Designing a minibinder against the ISPpu13 transposase Orf2

How does a small helical protein cover a patch of leucine and aromatic side chains while also accommodating the charges and backbone groups around it? Burying nonpolar surface generally pays, but a polar group that loses its water needs a new partner. This is the problem posed by a site on the ISPpu13 transposase Orf2 of Enterocloster clostridioformis.

The target sequence, which may be a single domain of the protein, is: MRGIATPSLVAGIMNAKYVNGMPLARQEREFAGYDLKLSTKTMANWIINCADRYLKRLYDRMKEEFLKSRYIHCDETRLQVIGESEKQGSTQNRMWVYLTDRYSEAPQMVLFDYERTRAGYDPANFLGDQFQGYLTCDSYQAYHGLKDSIIVSGCFTHARRRFDAALTALKKDFTKEQLKETVAYQAMAGIGASAVVYSITETALLNGVKPYLYLTYVLDQLRRMDPFPKPEDLDRLLPWSGELPEELRTKE

The starting binder, 63 residues long, is: MKKVVKFLKEQINDIKNKKYRKYLQSQLEKFEKNSDTIDEKTRDHFLMSILVRLLYVQTEEEK

Predicted starting complex, target first:
Amino acid sequence: MRGIATPSLVAGIMNAKYVNGMPLARQEREFAGYDLKLSTKTMANWIINCADRYLKRLYDRMKEEFLKSRYIHCDETRLQVIGESEKQGSTQNRMWVYLTDRYSEAPQMVLFDYERTRAGYDPANFLGDQFQGYLTCDSYQAYHGLKDSIIVSGCFTHARRRFDAALTALKKDFTKEQLKETVAYQAMAGIGASAVVYSITETALLNGVKPYLYLTYVLDQLRRMDPFPKPEDLDRLLPWSGELPEELRTKE
Amino acid sequence: MKKVVKFLKEQINDIKNKKYRKYLQSQLEKFEKNSDTIDEKTRDHFLMSILVRLLYVQTEEEK
């Protein structure tokens, strides 16, 4: 008797939210216009559950390939937590964006990471011990805690422009979720899941893959997969994989 | 429910891409054939799945 939403439905909600910038509250009103009841809480829980149970595995596999890159870029944006003083909360709630270099022959990726830290430690934690390359970053907080083997230089800020609409919608949802729930912790879980989903949708776009069809496909594959998949099982699902069905690809 | 199905038939018939139109027509036919024999929650989720796929196709054709 488990009411599990289909991959197509959850993918549709994710695509509307993260690719088209349609907040869950608007999607709820759209469904209600058809006499279909689907609350923002249910949709948010589906997104969080699918991100944690399924998409995180793909995200982590993408990150392993990302950390092999020699040249990467990063930047960050702050998320305001309602009720916290500007001084206390402004440095703790940041969405970080990591990009492969545009001219690299390696797979093209965008990875979002949400970090609740007291200082700007996210690049150090995200990069870990594996990355041994060149980092270009727009944020001075990115310098904190970096390994000596990581070289920091000036940044390119122009590559992020195409993400602005989705980032705006993400900030709106974060604020509205806090107001509806009166506590920040559920909004934090939602934004963490958003980083995973958004990384997958934006990386799909970079690789000429249609995000809605791709999300539908990978959610279906991942839910059928062994809970502890081998890396090669995940490699077939990567946005740049030659094994993806052709109907997922954008025509040139 | 009947209002939504009528709406979907009209919208799906207007899809320009033949593959997407036939796919959604098939899904709606499957929905209608099974709608009386499945529980309300599963029925609603199936219908929502058709709606979100239709929205995706319409957005792509707008481009």
């Amino acid at each position: 008797m488990r009411g599990i939403a289909t991959p197509s439905l959850v993918a549709g909600i994710m695509n509307a939210k993260y690719v088209n910038g349609m907040p869950l509250a608007r999607q709820e009103r759209e469904f209600a216009g058809y006499d279909l009841k689907l609350s923002t809480k249910t949709m948010a829980n589906w997104i969080i559950n699918c991100a944690d149970r399924y998409l995180k595995r793909l995200y982590d596999r993408m990150k392993e390939e990302f950390l092999k890159s020699r040249y990467i870029h990063c930047d960050e944006t702050r998320l305001q937590v309602i009720g916290e003083s500007e001084k206390q909360g402004s440095t703790q709630n940041r969405m970080w964006v990591y990009l492969t270099d545009r001219y690299s022959e390696a797979p093209q990726m965008v990875l979002f990471d949400y970090e609740r830290t007291r200082a700007g430690y996210d690049p150090a934690n995200f990069l870990g011990d594996q990355f041994q390359g060149y980092l270009t970053c727009d944020s001075y907080q990115a310098y904190h805690g970096l390994k000596d083997s990581i070289i920091v230089s000036g940044c390119f800020t122009h590559a992020r422009r195409r993400f602005d609409a989705a980032l705006t919608a993400l900030k709106k949802d974060f604020t509205k979720e806090q107001l509806k729930e009166t506590v920040a912790y559920q909004a934090m879980a939602g934004i963490g899941a958003s980083a995973v989903v958004y990384s997958i949708t934006e990386t799909a776009l970079l690789n000429g893959v249609k995000p809605y069809l791709y999300l539908t496909y990978v959610l279906d594959q991942l839910r059928r997969m062994d809970p502890f998949p081998k890396p090669e099982d995940l490699d077939r699902l990567l946005p740049w994989s030659g094994e993806l069905p052709e109907e997922l690809r954008t025509k040139e | 429910m009947k209002k939504v199905v009528k709406f979907l038939k009209e919208q799906i018939n207007d899809i320009k891409n033949k593959k997407y139109r036939k796919y959604l027509q098939s899904q709606l036919e499957k929905f209608e054939k099974n709608s009386d024999t499945i529980d309300e929650k599963t029925r609603d989720h199936f219908l929502m799945s058709i709606l979100v796929r239709l929205l995706y196709v319409q957005t792509e054709e707008e481009k």

All structures and outcomes here are computed, with no assay behind them.

Binder helix 3 makes most of the starting interface. It lies against target Leu9, Gly12, Phe31, Tyr34 and Trp46, meets the target loop residues Leu36 and Leu38, and reaches target Tyr212 and Leu213. Binder helix 1 also rests on Tyr34. Each round mutates the best design so far, the incumbent, and is judged against it.

Round 1 tries H45N in helix 3, where binder His45 lies against target Leu9 and Trp46. The mutation is predicted to boost binding greatly and enters the incumbent. Asn45 keeps the contact with Trp46 and gives up Leu9. A lost contact does not explain a gain, though the smaller amide may fit here more easily than a ring.

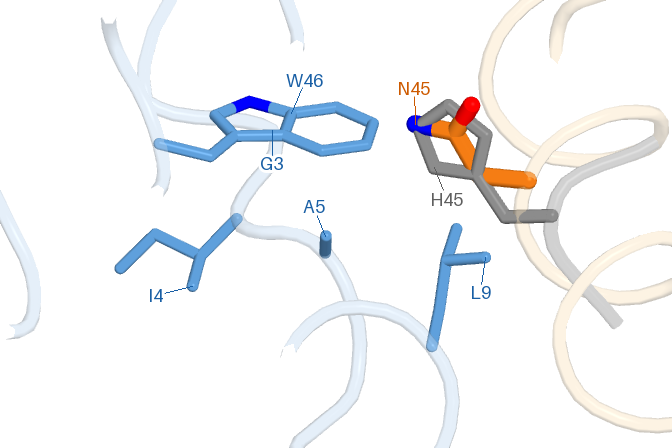
H45N is shown with target Gly3, Ile4, Ala5, Leu9 and Trp46, with the old side chain gray, the new one orange and target residues blue. The close-ups each come from a single predicted structure, whose polar contacts are dashed; the text counts only contacts that most of the models share.

Round 2 combines L47I + L51F + R53Q. Binder Leu47 touches target Leu36, binder Leu51 sits on target Phe31 and Tyr34, and binder Arg53 both leans on and hydrogen-bonds to target Tyr212. The modelled interaction gets much weaker, and the incumbent stays. The variant cannot be placed reliably on the target. Crowding by the new ring is one possibility, but no single mutation can be blamed.

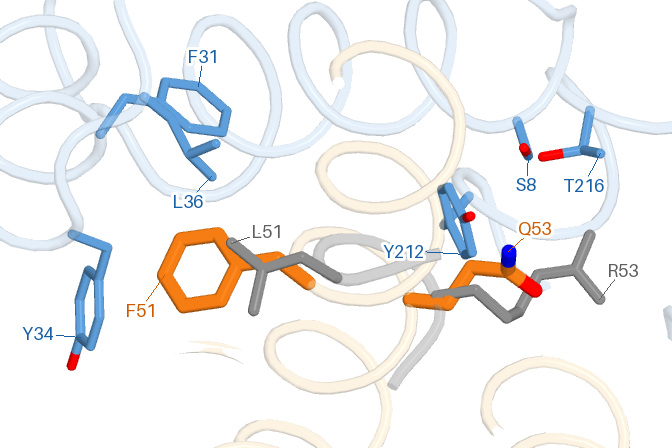
L51F and R53Q appear with target Ser8, Phe31, Tyr34, Leu36, Tyr212 and Thr216.

Round 3 makes V4A in helix 1, where binder Val4 touches target Tyr34. This is computed to be favorable and is carried forward. Ala4 touches both Tyr34 and Leu36 of the target. Binder Lys2 now reaches Leu36, which binder Leu47 releases, and binder Lys3 meets target Tyr34 and Asp35. The shorter side chain probably lets the start of the binder settle closer to the target loop.

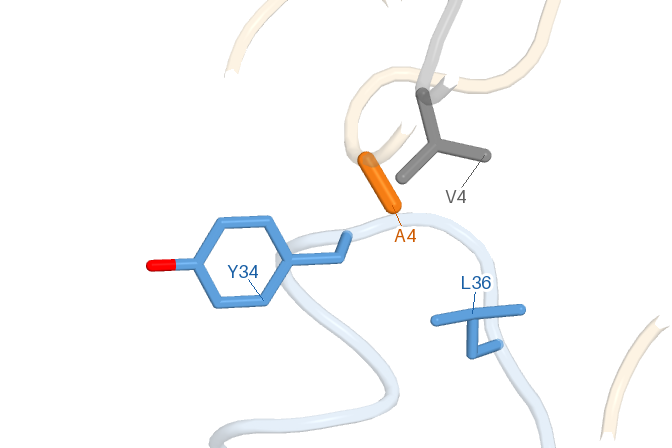
V4A is drawn beside target Tyr34 and Leu36.

Round 4 tests D44S, at a helix 3 aspartate that rests on target Leu36. The change is predicted to be very damaging and is dropped. Ser44 only grazes Leu36. Binder Thr42 picks up target Met1, but binder Lys2 loses Leu36 and a hydrogen bond to the target Asp35 backbone, and binder Lys3 leaves target Tyr34. Asp44 may therefore help position both helices against the loop.

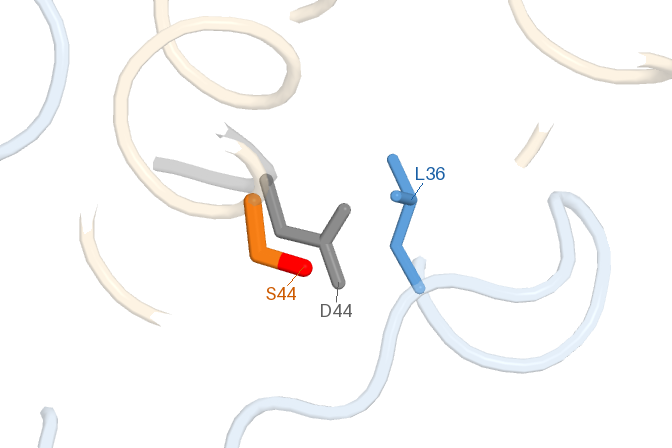
D44S is shown next to target Leu36.

Round 5 introduces Q27E in helix 2, where binder Gln27 has no lasting contact with the target. Predicted binding is essentially unchanged, so the incumbent remains. Glu27 finds no partner either, and although binder Ala4 slips off target Tyr34, the added charge seems too remote to matter.

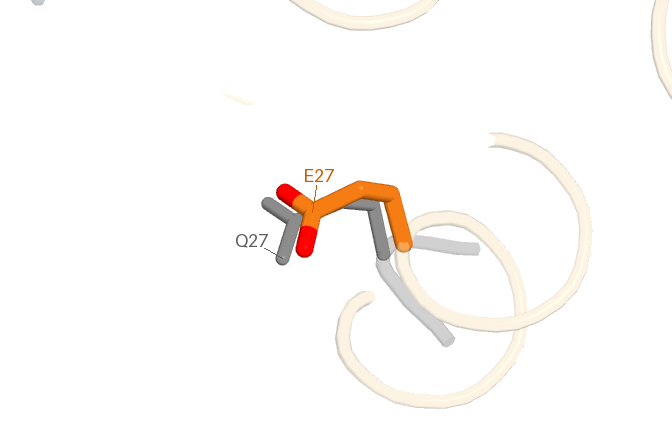
Q27E is shown with no target residue near enough to draw.

Round 6 tries F46W. Binder Phe46 belongs to helix 3 but does not consistently touch the target. The mutation is computed to be highly unfavorable and is discarded. No dependable bound arrangement emerges, so contacts offer no explanation. Perhaps the larger ring disturbs the binder's own packing.

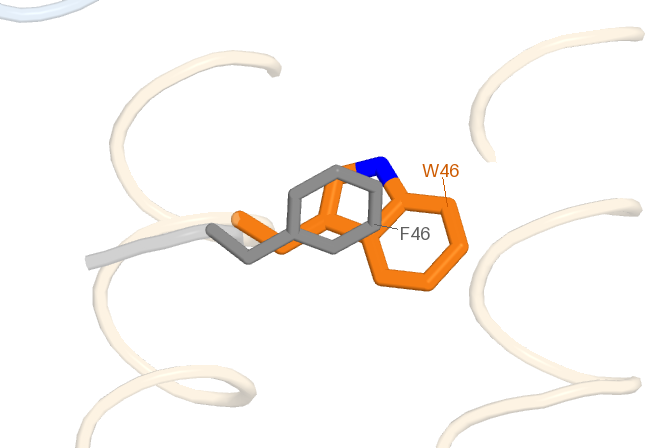
F46W is shown without target residues, none being close enough.

Round 7 makes L55M, where binder Leu55 just brushes target Tyr34. It is predicted to diminish binding sharply, and leucine stays. Met55 brushes target Glu30 instead. Binder Leu47 regains target Leu36 and binder Ser49 hydrogen-bonds to target Thr6, but binder Lys2 and Lys3 lose the same contacts as in round 4. The gains along helix 3 apparently fail to repay a looser hold near the loop.

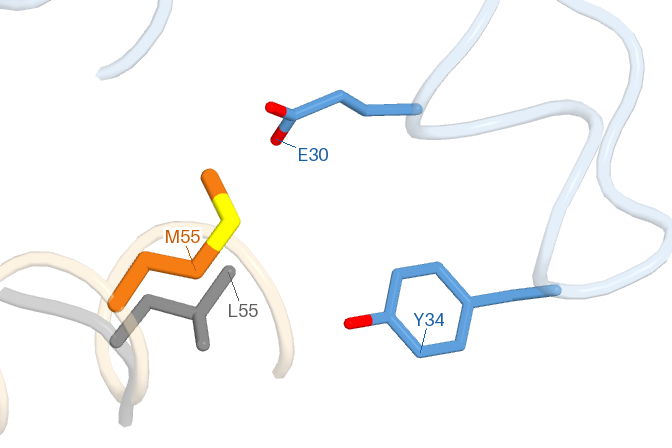
L55M appears with target Glu30 and Tyr34.

Round 8 tests L51M, at the binder leucine that began against target Phe31 and Tyr34. The modelled interaction becomes far weaker, leaving the incumbent in place. The variant's position on the target is too uncertain to describe. Since both side chains are nonpolar and similar in size, leucine's branched shape may be what suits this aromatic surface.

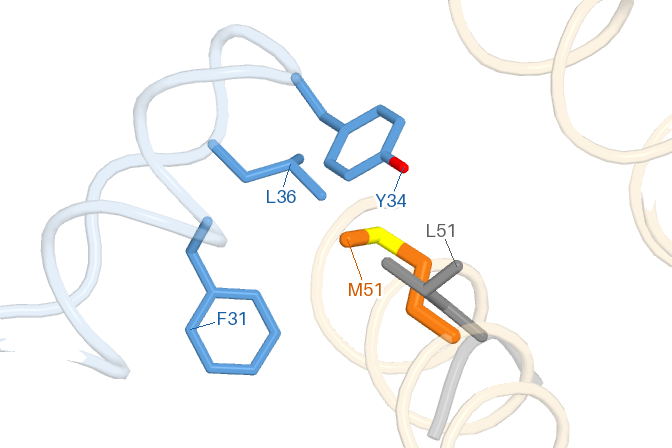
L51M is drawn among target Phe31, Tyr34 and Leu36.

Round 9 combines M48A + S49A + R53F. Binder Met48 contacts target Leu9, Phe31, Leu36 and Leu38, binder Ser49 touches target Thr6 and Leu9, and binder Arg53 still lies on target Tyr212 and hydrogen-bonds to it. The set is predicted to be advantageous, and all three join the incumbent. Ala48 keeps every partner but Leu36, Ala49 keeps Leu9, and Phe53 rests on Tyr212 without the hydrogen bond.

Elsewhere, the backbone of binder Lys3 gains a hydrogen bond to target Asp35, and binder Asp44 gains one to the backbone of target Lys37. Binder Leu47 takes over from Lys2 at target Leu36, and binder Ala4 no longer packs against target Tyr34. Smaller side chains may let helix 3 sit closer while phenylalanine supplies an aromatic partner, but the contributions cannot be separated.

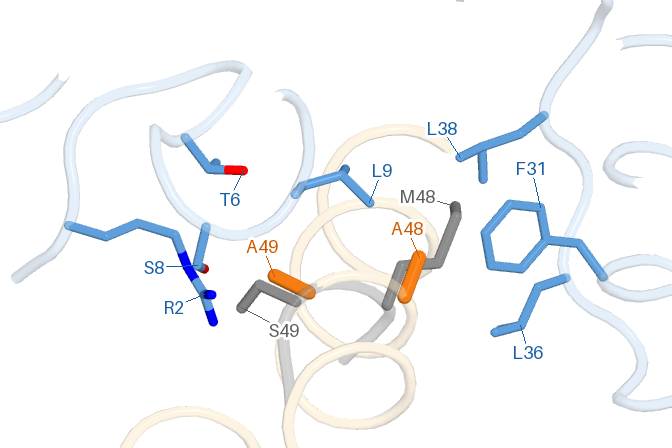
M48A and S49A are shown with target Arg2, Thr6, Ser8, Leu9, Phe31, Leu36 and Leu38.

Round 10 tries K3R. Binder Lys3 lies along target Tyr34 and Asp35, with its backbone bonded to the latter. The swap is computed to be strongly unfavorable and is not kept. Arg3 holds no stable contact, binder Lys2 loses its bond to Asp35, and binder Ala4 loses target Leu36 and a backbone-to-backbone hydrogen bond with Tyr34. Positive charge alone is evidently insufficient.

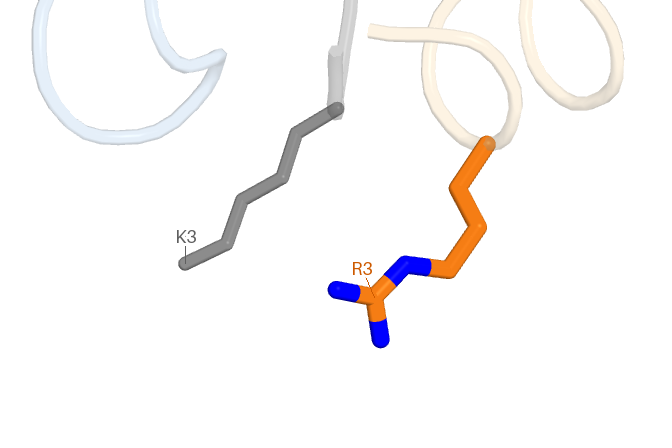
K3R is shown with the old binder laid onto the new pose and no target residue within drawing range.

Round 11 makes F7N, where binder Phe7 rests against target Tyr34. This is predicted to diminish binding greatly, so Phe7 remains. Asn7 scarcely reaches the tyrosine. Binder Ala4 and Leu8 move onto it and the backbone of binder Met1 bonds to target Asp35, while binder Lys2 and Lys3 lose their bonds to Asp35 and Lys3 leaves Tyr34. A small polar amide probably cannot cover the tyrosine as a phenyl ring does.

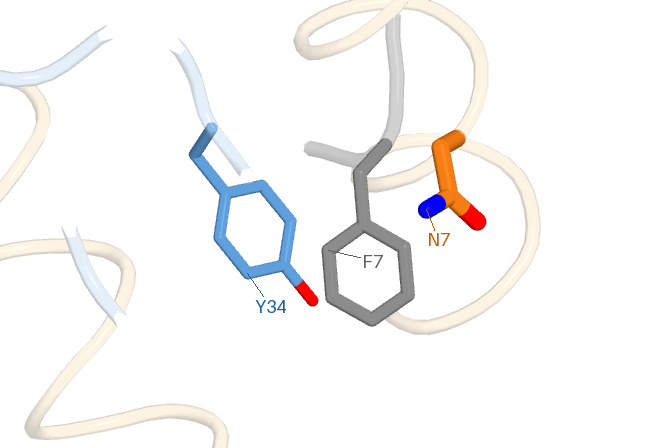
F7N is drawn beside target Tyr34.

Round 12 combines K3E + L51V + E60K. Binder Lys3 engages target Tyr34 and Asp35, binder Leu51 touches Tyr34, and binder Glu60 forms a salt bridge with target Lys210. The modelled interaction gets weaker, and the set is dropped. The binder shifts, with Val51 touching target Phe31 and Tyr34 and neither Glu3 nor Lys60 keeping a partner. Helix 1 finds new contacts through Ala4 and Leu8 but loses the hydrogen bonds of Lys2 and Ala4. Each reversed charge now matches that of its former partner, so repulsion is plausible, though neither is tested alone.

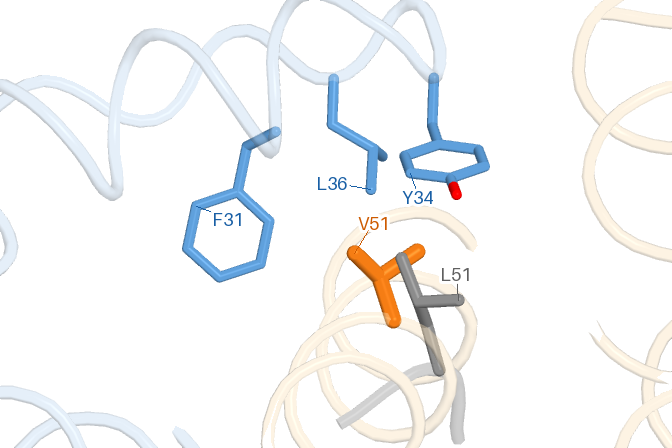
L51V appears with target Phe31, Tyr34 and Leu36.

Round 13 tests K3M, again replacing the lysine on target Tyr34 and Asp35. It is predicted to be severely damaging, and the incumbent stands. Met3 disengages, and binder Lys2 and Ala4 suffer the same losses as with arginine. As arginine, glutamate and methionine all let go, the position seems to need lysine's slender chain and terminal amine together.

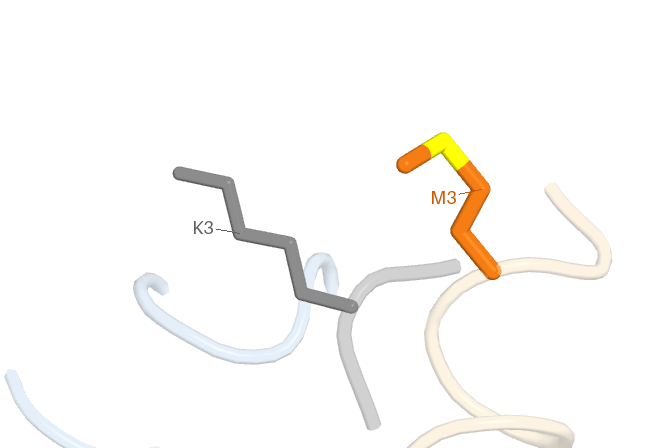
K3M is shown with the old binder overlaid on the new pose and no target residue close enough to include.

Round 14 introduces V5I + Q11N + F31Y. Binder Val5 and Gln11 in helix 1 and binder Phe31 in helix 2 have no persistent target contacts. The set is predicted to be tolerated, with no clear gain, and is not adopted. The replacements also stay off the target. Binder Ala48 loses target Leu38 and binder Glu60 loses its salt bridge, suggesting that neither contact is decisive.

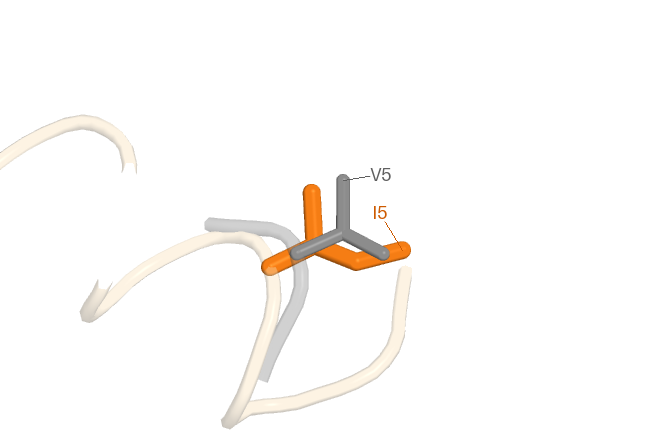
V5I is shown with no target residue near enough to appear.

Round 15 makes L55K, at the binder leucine that skims target Tyr34. The effect is computed to be about neutral, and the incumbent is retained. Lys55 lies against Tyr34 and hydrogen-bonds to it, but the backbone bond from binder Lys3 to target Asp35 and the salt bridge of binder Glu60 disappear. Gains and losses may cancel, whereas methionine here gave up more near the loop and did not engage Tyr34.

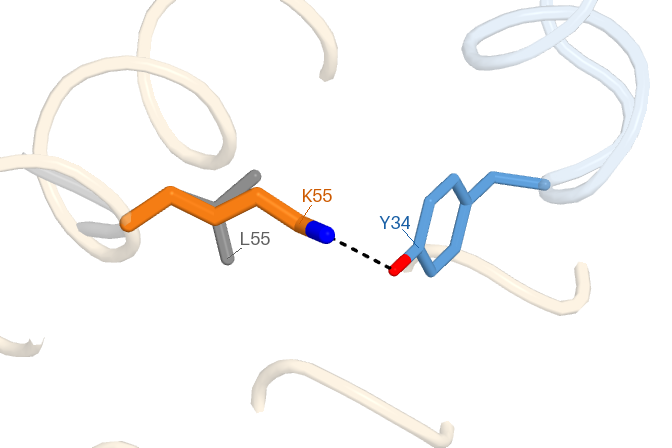
L55K is drawn next to target Tyr34.

The best design overall comes from round 9 and carries V4A + H45N + M48A + S49A + R53F. It is predicted to bind far better than the start, with a confidently modelled interface.

Its sequence is: MKKAVKFLKEQINDIKNKKYRKYLQSQLEKFEKNSDTIDEKTRDNFLAAILVFLLYVQTEEEK

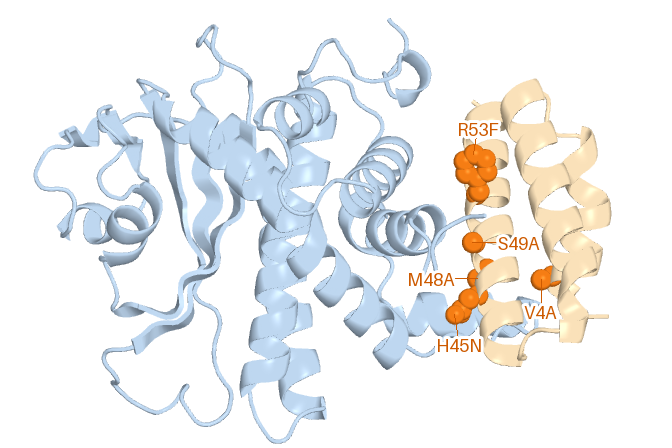
The whole final complex is shown with the target pale blue, the binder pale orange and side chains that differ from the start as orange spheres.

The predictions favor a binder that holds target Tyr34 and the following loop with two helices. At the start of the binder, this means Lys2, Lys3 and a small Ala4, which make hydrogen bonds involving backbone groups, plus aromatic Phe7 on Tyr34. From helix 3, it means Asp44 and Leu47 at the loop and Leu51 on Tyr34. Compact Asn45 is preferred to histidine beside target Trp46. Alanines at binder positions 48 and 49, over target Leu9, are favored as a set with Phe53. Binder Val52, Phe53 and Tyr56 cover target Tyr212, while the salt bridge from binder Glu60 appears dispensable.

The predictions disfavor the tested replacements of binder Lys3, small polar residues at positions 7 and 44, methionine at 51 or 55, and tryptophan at 46. Above all, they favor keeping the binder's first residues seated against target Tyr34 and Asp35, a fit that even a conservative or distant mutation can disturb.